# An antibody Fv against a Helcococcus ATP-binding protein

A tyrosine stood out on one strand of the target, an ATP-binding protein from Helcococcus, at a spot where both chains of the starting antibody fragment converged. Nearby lay a phenylalanine and a patch of methionines, with glutamates and lysines around them. All structures and outcomes described here were predicted by computation, and none was measured in an experiment.

Target sequence: MYKGGQMEYFFYKEFCGGIKNINKLVDKILKDVTPILNEDLLFDIRLILNELLINCHEHGNKYDEKKCIELEFMINDKTIYFSVRDEGKGITDRKTYENSECKCHGRGLILVESLVDDIKFEKNKVKCFIKL

Starting design: VH: DVQLQESGPSLVKPSQTLSLTCSVTGDSIDSGYWSWIRKFPGNRLEYMGYVYVFGYTIYNPSLKSRISITRDTSKNQYYLDLNSVTTEDTATYYCANNNQHYWGQGTLVTVSA VL: DIVLTQSPATLSVTPGNSVSLSCRASQSVFGSSHWYQQKSHESPRLLIKAVSSRLSGIPSRFSGSGSGTDFTLSINSVETEDFGMYFCQQFHNNFWTFGGGTKLEIK

In silico complex, binder last:
Amino acid sequence: MYKGGQMEYFFYKEFCGGIKNINKLVDKILKDVTPILNEDLLFDIRLILNELLINCHEHGNKYDEKKCIELEFMINDKTIYFSVRDEGKGITDRKTYENSECKCHGRGLILVESLVDDIKFEKNKVKCFIKL
Amino acid sequence: DVQLQESGPSLVKPSQTLSLTCSVTGDSIDSGYWSWIRKFPGNRLEYMGYVYVFGYTIYNPSLKSRISITRDTSKNQYYLDLNSVTTEDTATYYCANNNQHYWGQGTLVTVSA
Amino acid sequence: DIVLTQSPATLSVTPGNSVSLSCRASQSVFGSSHWYQQKSHESPRLLIKAVSSRLSGIPSRFSGSGSGTDFTLSINSVETEDFGMYFCQQFHNNFWTFGGGTKLEIK
């Protein structure tokens, strides 16, 4: 039995092909959710999606465009949820995650952690939550 | 390594509810898509529906009045209830993780008086 | 709703020959197109994900291609272990749909 709020948006995609397909995907999602979210959230979501997906391509898949990325993105009345999975080894410790010193370039998952309320790492999957 | 295993009765009488359990190891069911799929005699596959994050469900419209998919994340199990079965519901039932391509071994459920 | 039409329904082939299996979607889809193999008394096995990405352990004689409404699974030099059912699957409008299947059998 389902309880709680109604799902307002859901997007799922498994895709290959590297950066060009990432850009197209992010643009599509932002267009879809523009009527649902305010401008500050739209800006944050663009940054989060770009960093998560680029991290999958560059660090998880090692620039191999034959490897794929899986994206889940969901909005309900209480939460925005993101999940990305690559075909890499995954994050093996928190120190690798926390080594970025530069916050102005959107590098690494440190930027994502600063923009979300919770981030979880499960092997080659990263899950993020924003409370609304 | 994700593993899925179906369990439940192999024989159900018409008009009763078919209830199955999928036990999952190697991944958490609190995210992703956790599905029930069935294969009819004659080799046709039917996607029945799935449960995903926060317990949201999407059901095959042909089944929506009869199907319920639920989960228990503390046991890492999810469940199928199919009400008011007929002999046309005789099939092999699979649980599956669609986004990571893992399937259970399947369980044949026969609906017969 | 999306309908996936697989053709042919049955394909008889002599081992060593090559075949192509067709999956046509009733509407254009983007990217989430999969191919499964199911042999007798086994669970389906994913061969190709995301149109053309072969899973680890799948022989290189299998390849996928396609876009829009038309998708193809190709098997070069069919081997005896390849006989069985083949299903396409696509994600559209928050739902997964299977095609009707193609039976690959020995000629």

The prefixes H: and L: mark the binder's heavy and light chains, and residues without a prefix belong to the target. Numbering is sequential along each chain and follows no antibody scheme.

In the starting model, that tyrosine, Tyr12, was surrounded by H:Tyr33, H:Asn99, L:Phe91 and L:Trp96. The second heavy-chain binding loop, CDR-H2, covered Met7, Phe10, Met74 and Tyr81, while L:Lys49 paired with Glu14 and Glu87. Each variant carried one swap and was compared with the reference, meaning the best design up to that point.

## CDR-H1 and the light-chain loops near Lys13

H:Ser31Asn was predicted to bind better than the starting design. The serine, in CDR-H1, had hydrogen-bonded to Lys125, whereas the asparagine bonded to Glu122 and Lys127. An amide reaches farther than a serine hydroxyl and has separate donor and acceptor groups, which probably suited this pair of opposite charges. Elsewhere, H:Asp30 no longer sat close to the like-charged Glu122, H:Tyr52 gained a hydrogen bond to Glu72, and H:Tyr56 traded a bond to the Gly5 backbone for contact with Gln6. This variant became the reference.

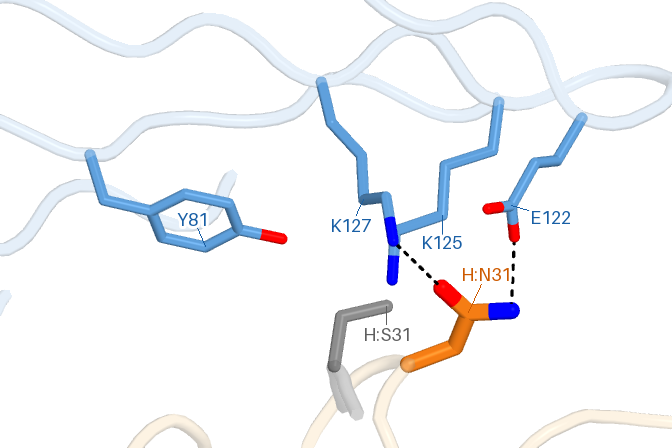
H:Ser31Asn with Tyr81, Glu122, Lys125 and Lys127, showing the old side chain in gray, the new one in orange and target residues in blue. Only one of the repeated predictions is pictured each time, with dashes for its possible hydrogen bonds; a bond that most other predictions lack is treated as absent in the text.

L:Phe30Leu, in CDR-L1, ranked far worse. The backbone hydrogen bond to Lys13 survived, and the leucine even added packing against that lysine, so the contacts did not explain the drop. The phenylalanine was retained.

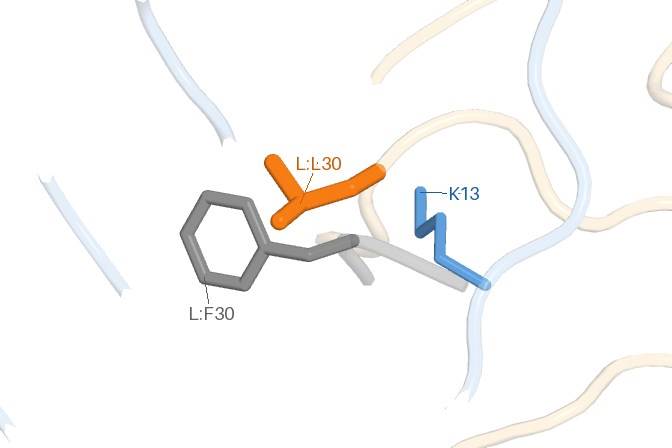
L:Phe30Leu beside Lys13, with the old binder laid onto the new pose.

The predicted effect of L:Ala50Tyr was strongly negative. This CDR-L2 alanine had only grazed Glu14, Phe15, Cys16 and Cys68, and with tyrosine the complex could not be modelled reliably. A methyl group already near so much target surface may have left no room for an aromatic ring.

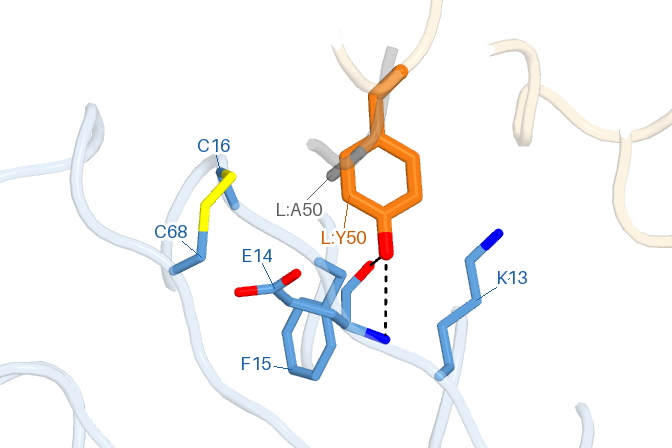
L:Ala50Tyr with Lys13, Glu14, Phe15, Cys16 and Cys68.

## CDR-H2 and the methionine patch

H:Tyr56Val was predicted to bind far worse. The tyrosine had lain against Gly5, Gln6, Met7, Met74 and Asn76, forming a hydrogen bond with the last. The valine variant had no dependable pose, but a short, branched side chain would be unlikely to span that surface and could not supply the bond.

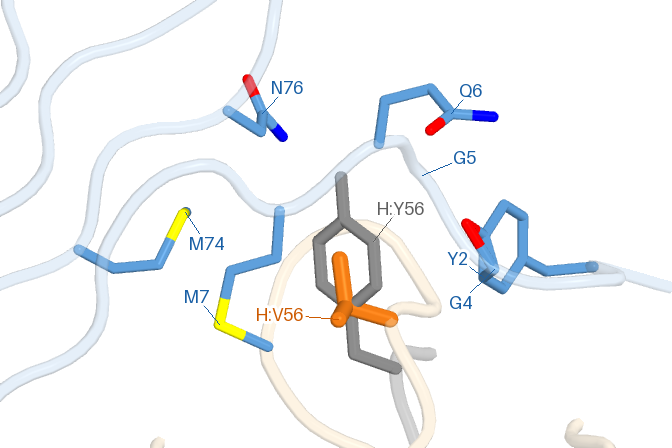
H:Tyr56Val with Tyr2, Gly4, Gly5, Gln6, Met7, Met74 and Asn76.

H:Tyr56Phe also ranked far worse and left the binder's placement uncertain. Phenylalanine kept the ring and removed only the hydroxyl. Taken with the valine result, this suggested that hydrophobic bulk was insufficient here and that the hydroxyl mattered, plausibly through its bond to Asn76.

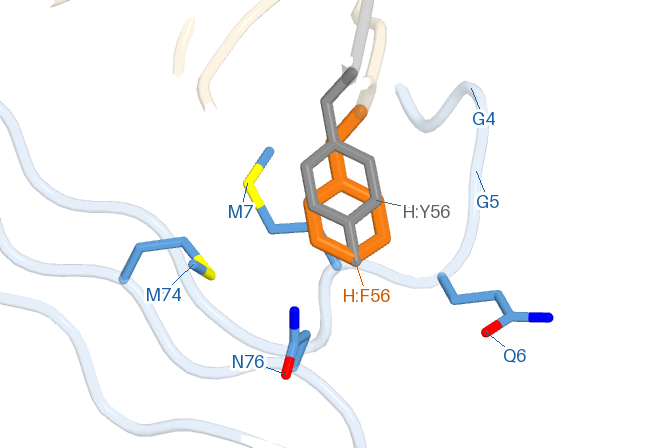
H:Tyr56Phe with Gly4, Gly5, Gln6, Met7, Met74 and Asn76.

For H:Val53Pro, the predicted effect was large and negative. Valine had rested against Tyr81, and no trustworthy complex emerged with proline. Because proline restricts the backbone and lacks an amide hydrogen, it may have distorted the loop that also presented H:Tyr52, H:Phe54 and H:Tyr56.

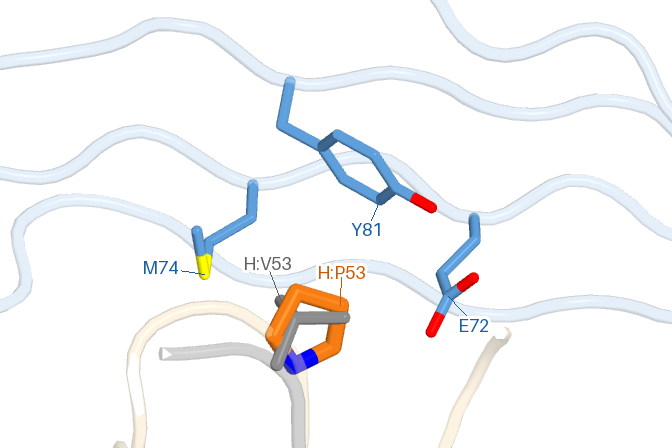
H:Val53Pro with Glu72, Met74 and Tyr81.

## CDR-L3 and the light-chain framework

L:Asn93Thr ranked far worse than the reference. The asparagine had made no lasting contact with the target, and the variant could not be placed with confidence, so contacts offered no explanation. One possibility was that a branched side chain altered CDR-L3, where the adjacent L:Asn94 met Phe10.

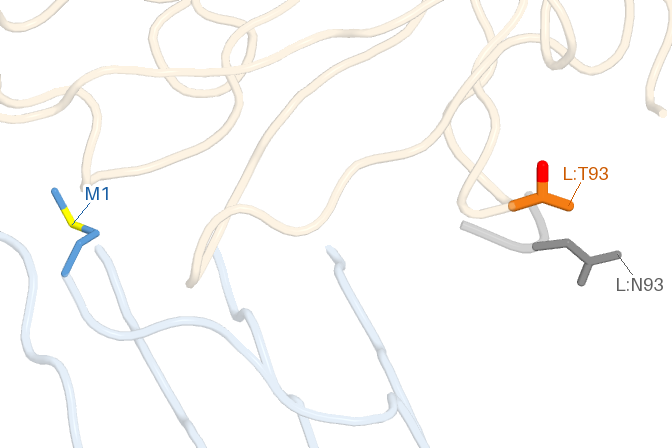
L:Asn93Thr with Met1 of the target.

With L:Lys49Phe, the design was predicted to bind much worse. Although a framework residue, the lysine had formed salt bridges with Glu14 and Glu87 and leaned against Glu14 and Cys68. The variant's pose was unreliable, but a neutral ring could not have replaced the positive charge, which was the likely loss at this acidic patch.

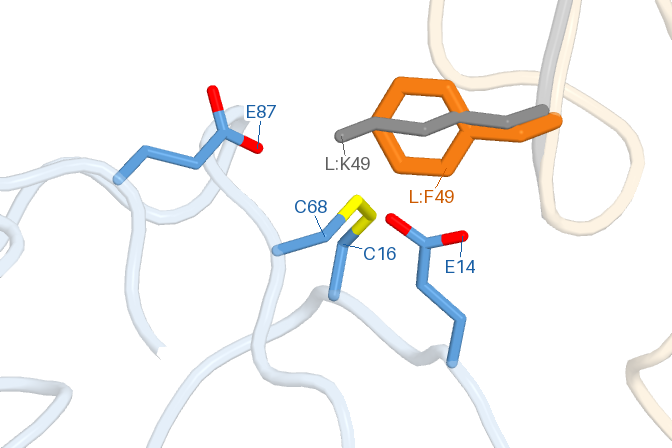
L:Lys49Phe with Glu14, Cys16, Cys68 and Glu87, the variant laid onto the earlier design's pose.

L:Phe91Met, in CDR-L3, ranked worse. Methionine still touched Tyr12, but the heavy-chain contacts shifted. H:Tyr50, H:Val53 and H:Phe54 gained packing, while H:Tyr52 lost its bond to Glu72 and its contact with Met74, and H:Tyr56 left Gln6. A rigid ring against Tyr12 may have held the wider interface in register better than a flexible chain did.

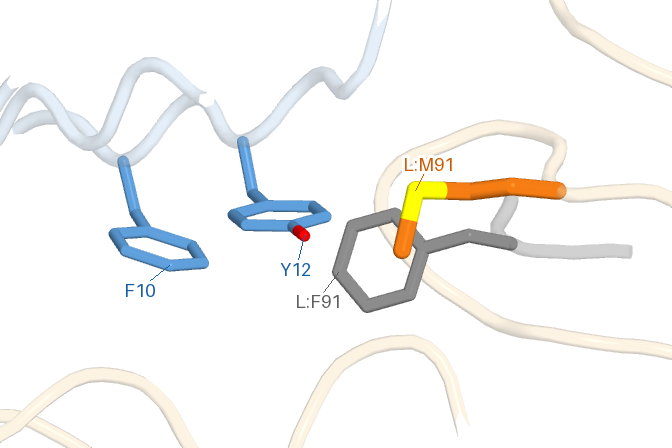
L:Phe91Met with Phe10 and Tyr12.

## The heavy-chain loops across the strands

H:Tyr52Ser had a strongly negative predicted effect. In the reference, which still carried only H:Ser31Asn, this CDR-H2 tyrosine contacted Met7, Phe10, Glu72 and Met74 and hydrogen-bonded to Glu72. Serine gave no credible pose. It retained a hydroxyl, but presumably lacked both the reach for Glu72 and the surface to cover the nonpolar residues.

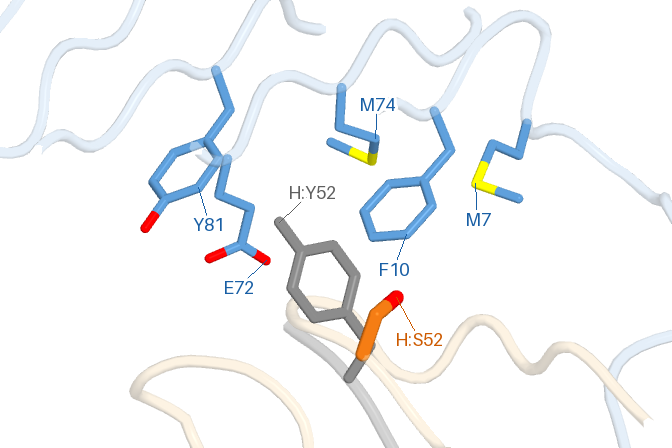
H:Tyr52Ser with Met7, Phe10, Glu72, Met74 and Tyr81.

H:Val53Leu was predicted to bind better. Leucine lay against Tyr81 as valine had, so no new partner accounted for the gain. Its longer side chain may have fitted the ring more closely, without the backbone restriction of proline. The swap was carried forward, making H:Ser31Asn + H:Val53Leu the reference.

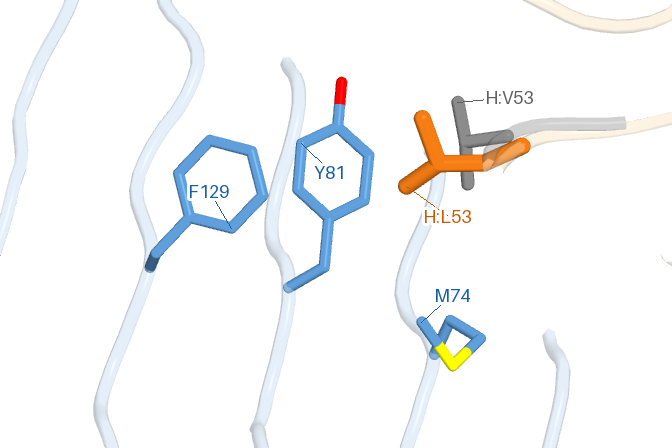
H:Val53Leu with Met74, Tyr81 and Phe129.

H:Gln100Arg, in CDR-H3, ranked worse. Neither side chain engaged the target consistently, leaving the decline unexplained by contacts. Although the site held several glutamates, the added positive charge found no stable partner among them.

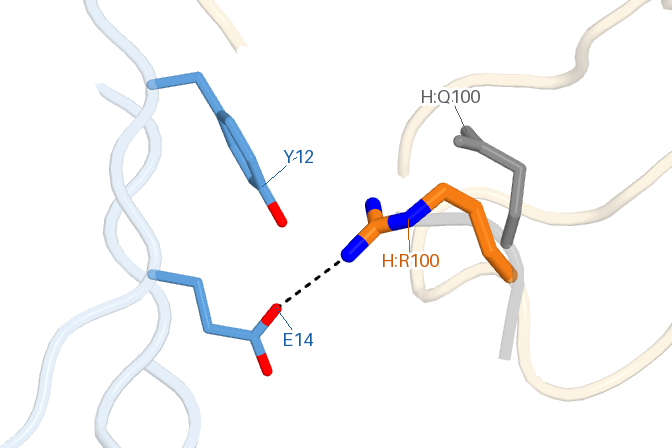
H:Gln100Arg with Tyr12 and Glu14.

The predicted effect of H:Asp30Glu was about neutral. In the reference, this CDR-H1 aspartate only brushed Lys127, and the longer glutamate held no persistent contact. The swap preserved the charge at what appeared to be a peripheral position, and it was not adopted.

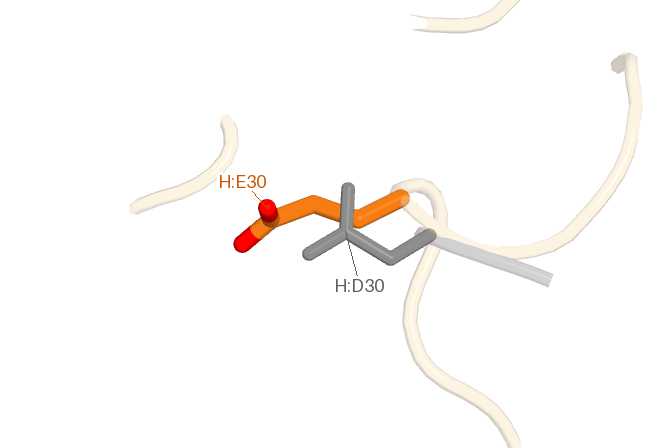
H:Asp30Glu, with no target residue close enough to be drawn.

H:Tyr50Asp was predicted to bind far worse. The CDR-H2 tyrosine had packed against Phe10, a contact that aspartate gave up, and H:Tyr52 also lost its hold on Glu72 and Met74. New contacts elsewhere, including a hydrogen bond from H:His101 to Glu14, did not compensate. Replacing a ring with a small charged group beside a hydrophobic patch probably cost packing and unsettled the loop.

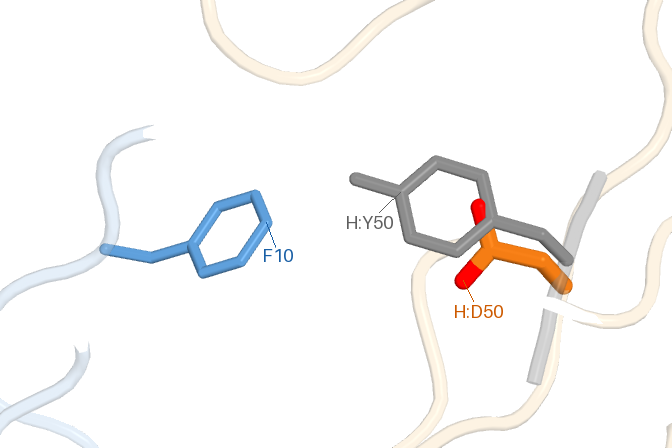
H:Tyr50Asp with Phe10.

## The strand from Phe10 to Phe15

L:Gly31Asn ranked far worse. The CDR-L1 glycine had made only glancing contact with Lys13, and the variant yielded no reliable arrangement of the complex. Glycine permits close approaches and unusual backbone angles, either of which a side chain might have disturbed.

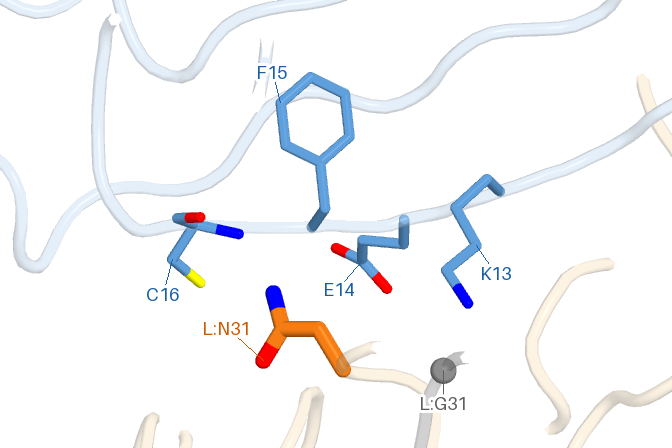
L:Gly31Asn with Lys13, Glu14, Phe15 and Cys16.

For H:Tyr33Leu, the predicted effect was positive. In the reference, this CDR-H1 tyrosine packed only against Tyr12, whereas leucine met both Phe10 and Tyr12. Its compact, branched shape may have suited the space beside these rings better. The gain came despite the loss of contact between H:Tyr56 and Gly5 and of a hydrogen bond between H:Asn98 and Glu70. The swap was kept.

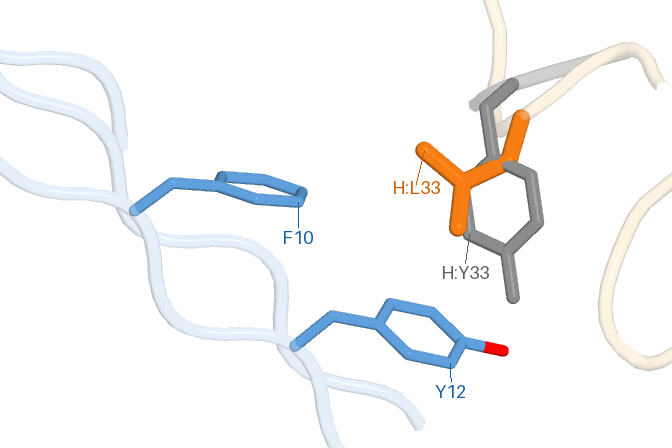
H:Tyr33Leu with Phe10 and Tyr12.

## The interface as a whole

The best design overall was H:Ser31Asn + H:Tyr33Leu + H:Val53Leu. It ranked far better than the start, and its interface was predicted with confidence.

Final design: VH: DVQLQESGPSLVKPSQTLSLTCSVTGDSIDNGLWSWIRKFPGNRLEYMGYVYLFGYTIYNPSLKSRISITRDTSKNQYYLDLNSVTTEDTATYYCANNNQHYWGQGTLVTVSA VL: DIVLTQSPATLSVTPGNSVSLSCRASQSVFGSSHWYQQKSHESPRLLIKAVSSRLSGIPSRFSGSGSGTDFTLSINSVETEDFGMYFCQQFHNNFWTFGGGTKLEIK

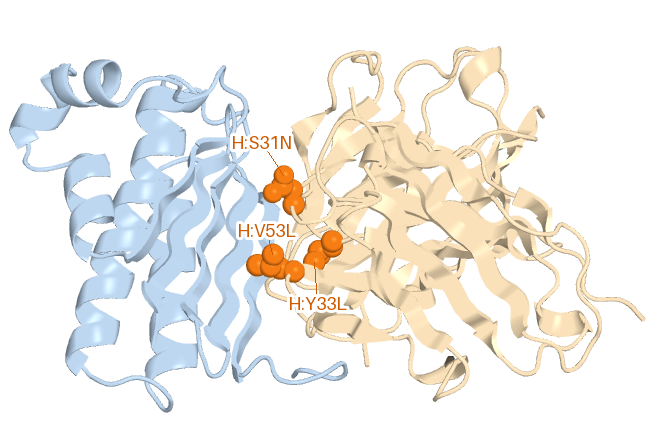
The whole final complex, with the target in pale blue, the binder in pale orange and the side chains from H:Ser31Asn + H:Tyr33Leu + H:Val53Leu as orange spheres.

The predictions favored close, nonpolar cover for the target's aromatic residues: leucine at H:33 against Phe10 and Tyr12, phenylalanine at L:91 against Tyr12, tyrosine at H:50 near Phe10, and leucine at H:53 against Tyr81. Over Met7 and Met74 they favored tyrosines at H:52 and H:56, which combined packing with hydrogen bonds to Glu72 and Asn76, respectively. The charged patches were best served by asparagine at H:31, facing Glu122 and Lys127, and lysine at L:49, facing Glu14 and Glu87.

Phenylalanine was preferred to leucine at L:30, where it lay against Phe11 and Lys28 in the final model. H:Phe54, H:Asn99, L:Ser32, L:Ser53, L:Asn94 and L:Trp96 also contacted the target, although no variant tested them.

The predictions argued against enlarging L:Gly31 or L:Ala50, placing proline at H:53, stripping the ring from H:Tyr50 or H:Tyr52, removing the hydroxyl of H:Tyr56, or giving up the charge of L:Lys49. They also disfavored threonine at L:93 and arginine at H:100, so even positions without a lasting target contact called for care.